# Reshaping a nanobody against Golgi phosphoprotein 3

The target is Golgi phosphoprotein 3 (GPP34) from Haloechinothrix.

Target sequence: MMLAEDLLLLASDDDTGRRIGMNNLEYALAGALLIELVGLERVDVADDGDAAVRLTARDGAPPGEDFLAGILDTVAELDGRKPKDVILALSGVLATRLLDGLAERGVARADGDAPPAILPVSRWPSEDSTHEYDVRARLRRALLEDEEPDERTAALISLLAAIDAVPRLAEGVDRAAMRKRAKSIAEGQWATGRKARAIEEITAMVMVAALAPSMITESPKEV

Starting nanobody, numbered sequentially along the chain: QVQLQESGGGLVQAGGSLRLSCAASERDSSIAAMGWFRQAPGREREFLAQIQTDLGNKYYAESVKDRTTISRDNAKNTVYLEMNNLNADDTGIYFCAASRFYIVFEEEFYNYWGQGTQVTVSS

Predicted starting complex, target first:
């Protein structure tokens, strides 16, 4: 399962069965896709001194997921743009497209006339339901039990924190403490090696996109 | 390849309103957003508004957001720009544009352009 699919499932509201249509969710999903491509060594950043960091596509093995390969083609078309510009350029229907892929896996229902709806976890293939439980257990240990997260768990927490979605993960707990722990994880040096800079820039730019109200957004209109 | 055709330009009185139309020659599923730019005499082309073709989300330049509305008629494959309380600074060439990218405010991200339509605001 892609990092973006894990993020989408963590942010979803099972009671409604509807896609979450937040702009902030789209920015975090774009960030997750870029982070995965950084991990595959297909996306990196270039720094031209004191100028803004630029996002670049690298040669390498094709991504295993067709969806990721399509995102990479878009990133290659936008080679040398700022990470925030790329995040915004990708953000529009990522949640919808990821839900369609989850429907093909048996995790969501596709009815043709309605948006796909996430199935109850009991209806999922056992591999996917086991993965979902494992992901949630790792997040819980990191956020509530002070366990140091692995890199994937830290990435998920950092993206959720960037859009202020961490308190939705557990009810009946101290929300302020949870936000503080998530912020500590996000600001820590959890990404390592050559890819750390690219991941840190992408995560920071998801937060900037979520916090920078430069323009008015309206709800979709019927035609 | 999609072609864009603006209409609705011309002479308008100060304090009046404009309504521009942009017809696309065909539906193109690769288009993520359609938008409007304008170019005043001697100035660079500036972003005004965009509408996303799938979910209908709208974005406006801060300088015009209080008096501007973008809308779309999916059946006619047409995007509209309405702008109220016009003044002399609104005189210029208004361009329709389409992008394969979603949230984009700079002309470099727009792949297809109309010919433009002149709007002149008289005092």
């Amino acid at each position: 399962m892609m990092l973006a699919e894990d993020l989408l499932l963590l942010a979803s509201d099972d009671d409604t069965g509807r896609r979450i249509g937040m702009n902030n969710l789209e920015y975090a999903l774009a960030g997750a896709l870029l982070i995965e491509l950084v991990g595959l060594e297909r996306v990196d950043v270039a720094d031209d001194g004191d100028a803004a960091v630029r996002l670049t596509a690298r040669d390498g093995a094709p991504p295993g997921e067709d969806f990721l390969a399509g995102i990479l083609d878009t990133v290659a078309e936008l080679d040398g743009r700022k990470p925030k510009d790329v995040i915004l350029a990708l953000s529009g229907v990522l949640a919808t497209r990821l839900l369609d892929g989850l429907a093909e896996r048996g995790v969501a229902r596709a009815d043709g006339d309605a948006p796909p709806a996430i199935l109850p976890v009991s209806r999922w293939p056992s591999e996917d339901s086991t993965h979902e439980y494992d992901v949630r257990a790792r997040l819980r240990r990191a956020l509530l039990e002070d366990e140091e997260p692995d890199e994937r768990t830290a990435a998920l927490i950092s993206l959720l924190a960037a859009i202020d979605a961490v308190p939705r993960l557990a009810e009946g707990v101290d929300r302020a403490a949870m936000r503080k722990r998530a912020k500590s994880i996000a600001e820590g040096q959890w990404a390592t090696g050559r890819k750390a800079r690219a991941i840190e820039e992408i995560t920071a730019m998801v937060m900037v996109a979520a916090l920078a109200p430069s323009m008015i957004t309206e709800s979709p209109k019927e035609v | 390849q999609v072609q864009l055709q603006e209409s609705g330009g011309g002479l308008v009185q100060a304090g009046g309103s404009l309504r521009l139309s942009c017809a696309a020659s065909e539906r193109d599923s690769s288009i993520a957003a359609m938008g409007w730019f304008r170019q005043a005499p001697g100035r660079e082309r500036e972003f005004l508004a965009q509408i996303q073709t799938d979910l209908g989300n709208k974005y406006y330049a801060e300088s015009v957001k209080d008096r501007t509305t973008i809308s779309r008629d999916n059946a006619k494959n047409t995007v509209y720009l309405e702008m109220n309380n016009l003044n002399a600074d609104d005189t210029g060439i208004y361009f329709c544009a389409a992008s394969r990218f979603y949230i984009v405010f700079e002309e470099e991200f727009y792949n297809y352009w109309g010919q433009g339509t002149q709007v002149t605001v008289s005092s």

Every structure and outcome here reflects a prediction model's view of the interface, not a lab measurement.

## 1. K58→R, R100→Y and I103→V

The nanobody's K58 rests against target E218, R100 forms a salt bridge with target E77, and I103 contacts target Y27 and L88, sharing a backbone hydrogen bond with the latter. Which way does binding move with K58→R, R100→Y and I103→V?

Predicted binding deteriorates sharply, and the starting design remains the current lead. The candidate cannot be placed reliably on the target. Losing the charge opposite E77 may contribute, but no substitution is tested alone.

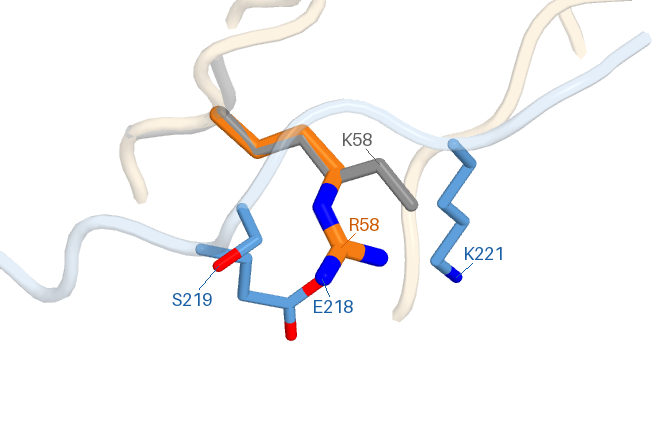
K58→R overlaid on the starting pose, with the old side chain in gray, the new one in orange, and target E218, S219 and K221 in blue. Each close-up shows one of several predicted models, with close polar atoms joined by dashes; the text follows the consensus of the predictions, so the two can differ.

## 2. Y102→G

In the nanobody's CDR3 loop, Y102 lies across target S91, G92 and V93, and its backbone hydrogen-bonds to that of A89. Is Y102→G worth keeping?

Yes, predicted binding improves, and this becomes the current lead. The backbone bond survives without the ring. The nanobody shifts, bringing its S29 into a hydrogen bond with target R97, A32 against V93, and D54 against T96. The gain probably comes from this new seating, so it may depend on the surrounding residues.

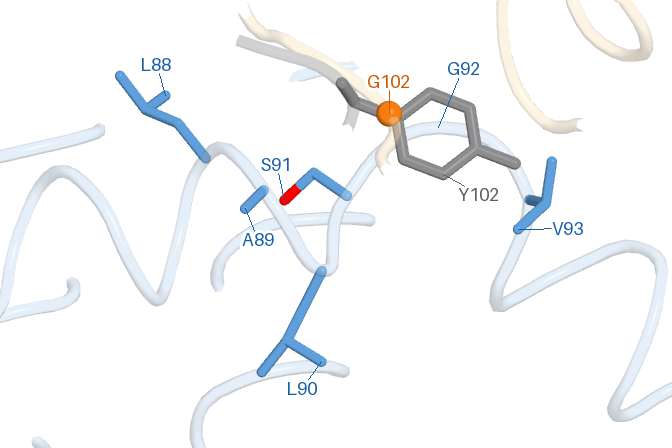
Y102→G beside target residues L88 through V93.

## 3. I31→Y and L55→F

I31 in CDR1 grazes target R97, while L55 in CDR2 contacts target M22, E26 and G92. Does a candidate with I31→Y and L55→F match, exceed or fall short of the current lead?

It falls short in predicted binding. Y31 only brushes target V93 and R97, and F55 has the same partners as the leucine. The pose shifts, and the nanobody's D54 gains a hydrogen bond to T96, so the contacts do not explain the decline.

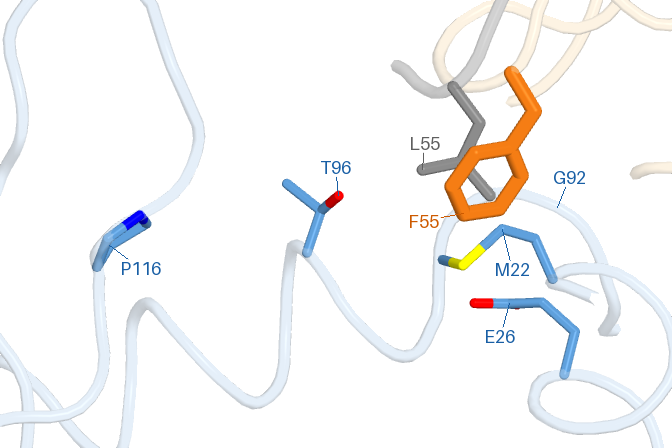
L55→F near target M22, E26, G92 and T96.

## 4. G102→R

The nanobody's G102 holds target A89 through a backbone hydrogen bond. In which direction does G102→R take binding?

Modelled binding drops steeply, and no dependable pose emerges. A long, charged side chain probably fits poorly where the two backbones run so close together.

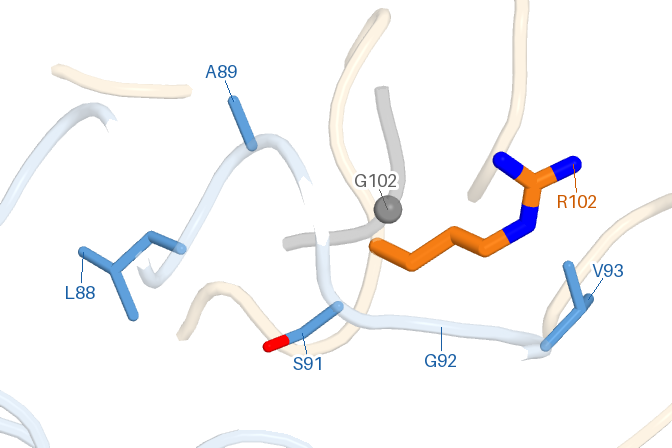
G102→R near target L88, A89, S91, G92 and V93.

## 5. D54→N and F101→D

D54 in CDR2 touches target V93 and T96, and F101 in CDR3 nestles among target T74, E77, L78 and A89. Are D54→N and F101→D worth adopting?

No, computed binding declines severely, leaving the pose uncertain. Aspartate would put a negative charge near E77 and uncover a partly hydrophobic patch. That is a plausible cause, though D54→N may share the blame.

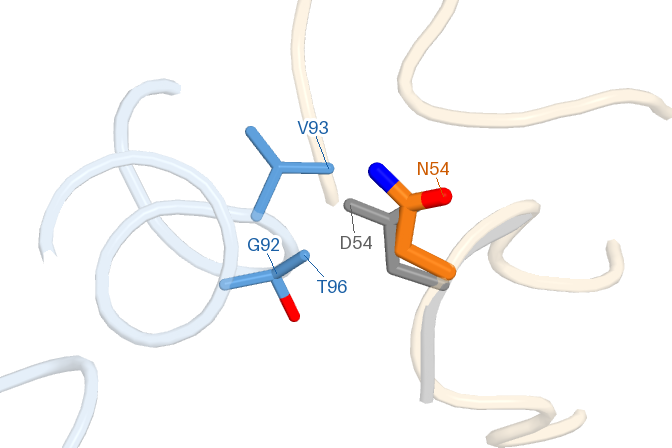
D54→N overlaid on the earlier design's pose, near target G92, V93 and T96.

## 6. T53→V, D54→L and G102→Y

The nanobody's T53 skims target V93, D54 meets V93 and T96, and G102 bonds to the A89 backbone. With T53→V, D54→L and G102→Y, is binding above, below or level with the current lead?

It is predicted to fall far below, with no trustworthy pose to inspect. The starting design accommodates Y102, so making two polar CDR2 residues hydrophobic may be the trouble, alone or combined with the ring.

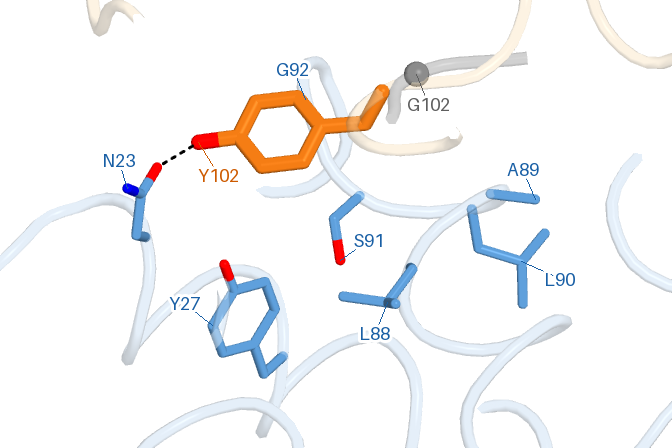
G102→Y near target N23, Y27 and L88 through G92.

## 7. Y59→M and I103→M

Y59 in CDR2 hydrogen-bonds to target N23 and touches S214. I103 in CDR3 leans on target L88 and bonds to its backbone. Where does binding go with Y59→M and I103→M?

Predicted binding deteriorates. In a shifted pose, M59 touches target T217 and M103 still meets L88, but both hydrogen bonds disappear. The nanobody's F101 also loses target L78. The flexible methionines seem to offer contact without the same anchoring.

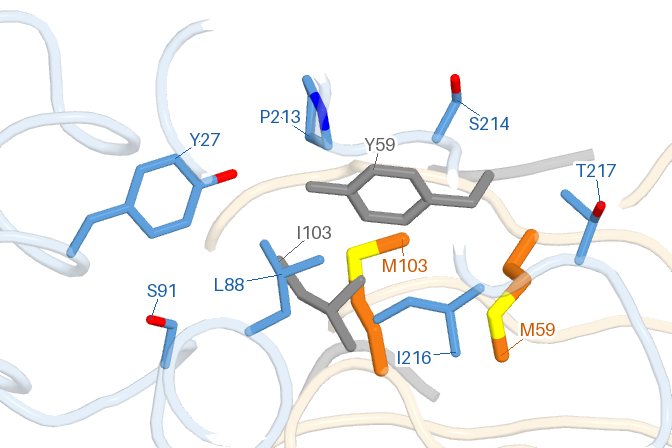
Y59→M and I103→M with target Y27, L88, S214 and T217.

## 8. Y59→S and F105→L

The nanobody's Y59 reaches target N23 and S214, while F105 in CDR3 rests on target M215 and T217. Would Y59→S and F105→L be worth keeping?

No, binding is expected to decline. S59 makes only a glancing contact with target I216, and L105 finds no lasting partner. The salt bridge from the nanobody's E108 to target R81 also goes. The smaller side chains probably cannot span the gaps that the rings fill.

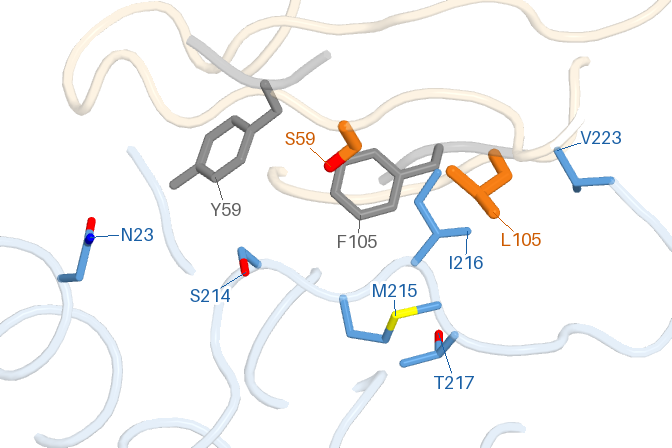
Y59→S and F105→L near target N23 and S214 through T217.

## 9. K58→T and N111→H

Neither K58 in CDR2 nor N111 in CDR3 consistently touches the target in the current lead. Does a candidate with K58→T and N111→H match, exceed or fall short of it?

It exceeds it in predicted binding, and both substitutions carry forward. H111 hydrogen-bonds to target E77, and the pose adjusts, with the nanobody's D54 bonding to T96. T58 still has no steady partner, which makes histidine the likelier contributor, though the two are not tested separately.

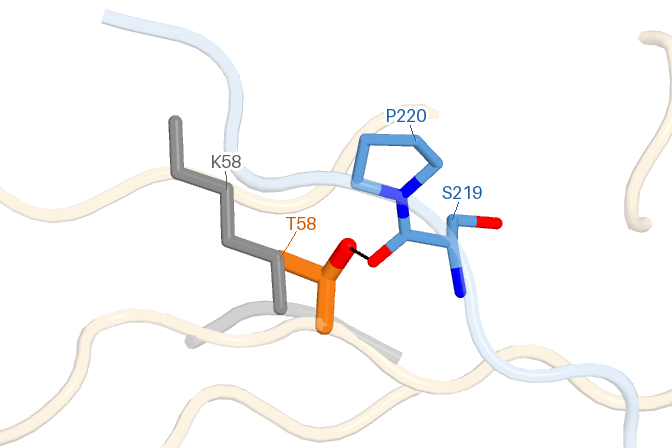
K58→T near target S219 and P220.

## 10. D54→E, L55→N and G102→Y

The nanobody's D54 touches target V93 and bonds to T96, L55 contacts M22 and G92, and G102 bonds to the A89 backbone. Which way do D54→E, L55→N and G102→Y move binding?

Modelled binding improves, and all three join the current lead. E54 forms a salt bridge with target R97, and N55 hydrogen-bonds to the G92 backbone. Y102 keeps the backbone bond and covers target A89 through V93. As the pose shifts, the nanobody's S29 and S30 release R97.

Glutamate's extra reach may let CDR2 hold R97 in a pose that also suits the ring. That could explain why tyrosine fares differently here than in candidate 6.

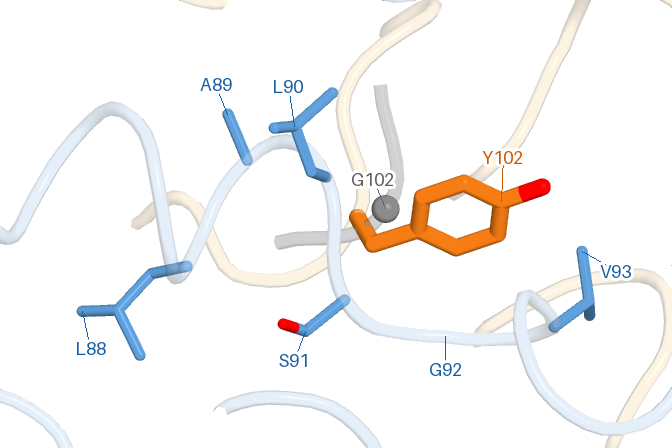
G102→Y alongside target L88 through V93.

## 11. I103→Y

The nanobody's I103 sits against target L88, their backbones joined by a hydrogen bond. Is I103→Y worth adopting?

No, predicted binding declines sharply. Y103 bonds to target N23 and touches L88, S91 and G92, and contacts appear elsewhere with target I216, E218 and S219. But the backbone bonds to target L88, A89 and G92 vanish, along with the R97 salt bridge. The bulky ring probably pries the loops away from their anchors.

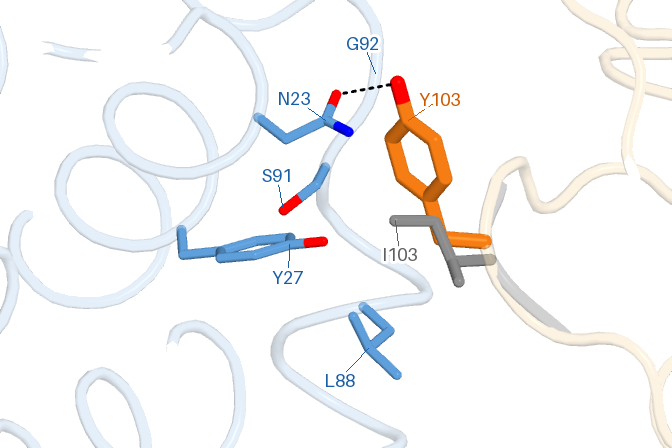
I103→Y among target N23, Y27, L88, S91 and G92.

## 12. N57→G and Y102→G

N57 in CDR2 lightly brushes target N23, and Y102 in CDR3 covers target A89 through V93. With N57→G and Y102→G, does binding hold, rise or fall against the current lead?

Computed binding falls. G102 keeps the A89 bond, and in the shifted pose the nanobody's S29 bonds to target R97 and E106 pairs with R81. However, the ring's contacts and E54's salt bridge are lost. Glycine's earlier benefit seems tied to the earlier CDR2 sequence, although N57→G may also matter.

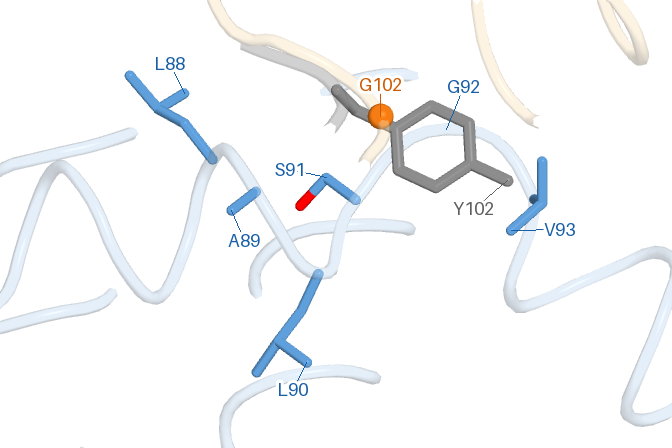
Y102→G next to target L88 through V93.

## 13. F101→Y and F109→L

In CDR3, F101 contacts target T74, E77, L78 and A89, and F109 contacts target L78, R81 and D85. Do F101→Y and F109→L push binding up or down?

Predicted binding barely changes, so the current lead stays. Y101 adds a hydrogen bond to target E77 while H111 loses its own, and the nanobody's E106 replaces E108 in pairing with R81. L109 touches only R81. The gains and losses appear to cancel.

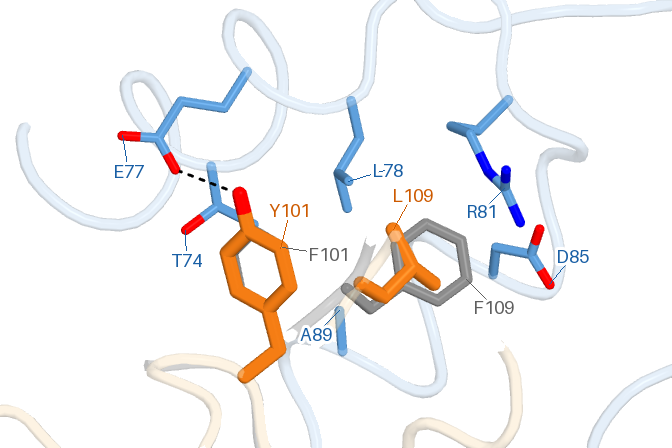
F101→Y and F109→L with target T74, E77, L78, R81, D85 and A89.

## 14. E54→D, F101→Q and Y102→W

The nanobody's E54 touches target V93 and pairs with R97, F101 occupies the patch around L78, and Y102 spans A89 through V93. Would E54→D, F101→Q and Y102→W be worth keeping?

No, expected binding declines steeply, and no convincing pose is found. A shorter acid, a polar replacement for phenylalanine and a larger ring could each disturb the fit, and their effects cannot be separated.

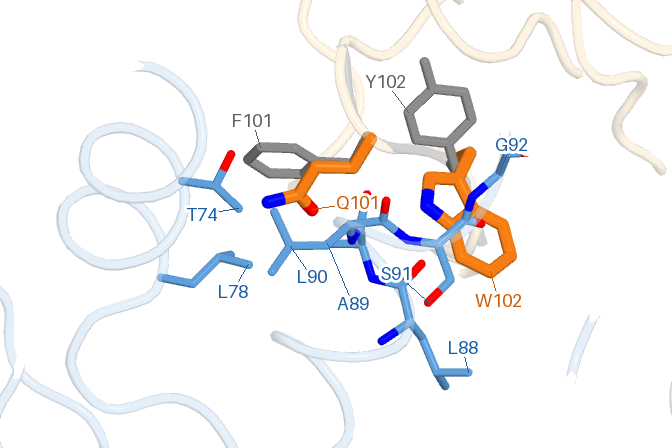
F101→Q and Y102→W overlaid on the earlier design's pose, near target T74, L78 and L88 through G92.

## What this target wants

The best design is candidate 10, with a confidently modelled interface and far better predicted binding than the start. It carries D54→E, L55→N, K58→T and N111→H, with the original tyrosine back at 102.

Final sequence: QVQLQESGGGLVQAGGSLRLSCAASERDSSIAAMGWFRQAPGREREFLAQIQTENGNTYYAESVKDRTTISRDNAKNTVYLEMNNLNADDTGIYFCAASRFYIVFEEEFYHYWGQGTQVTVSS

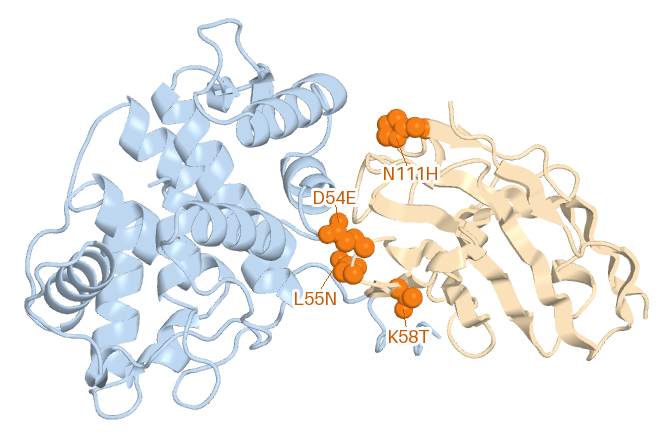
The final complex, with the target in pale blue, the nanobody in pale orange, and side chains that differ from the start as orange spheres.

The predictions favor a CDR3 whose backbone at 102 and 103 bonds to target A89 and L88, with isoleucine at 103. They favor an aromatic ring at 101 against the L78 patch, Y59 reaching target N23, and F105 meeting M215. The ring at 109 seems less essential, since leucine is tolerated alongside Y101.

Around this core, the predictions favor polar partners: the nanobody's R100 and H111 for target E77, E108 for R81, E54 for R97, and N55 for the G92 backbone. Position 102 is best chosen together with CDR2. Glycine does better with the starting loop, while tyrosine suits the version carrying E54 and N55.

The clearest things to avoid are arginine at 102 and tyrosine at 103, each predicted to do serious harm on its own. Removing the rings at 59, 101 or 105, dropping the charge at 100, or making 53 and 54 hydrophobic also looks risky, though that evidence comes only from combined substitutions.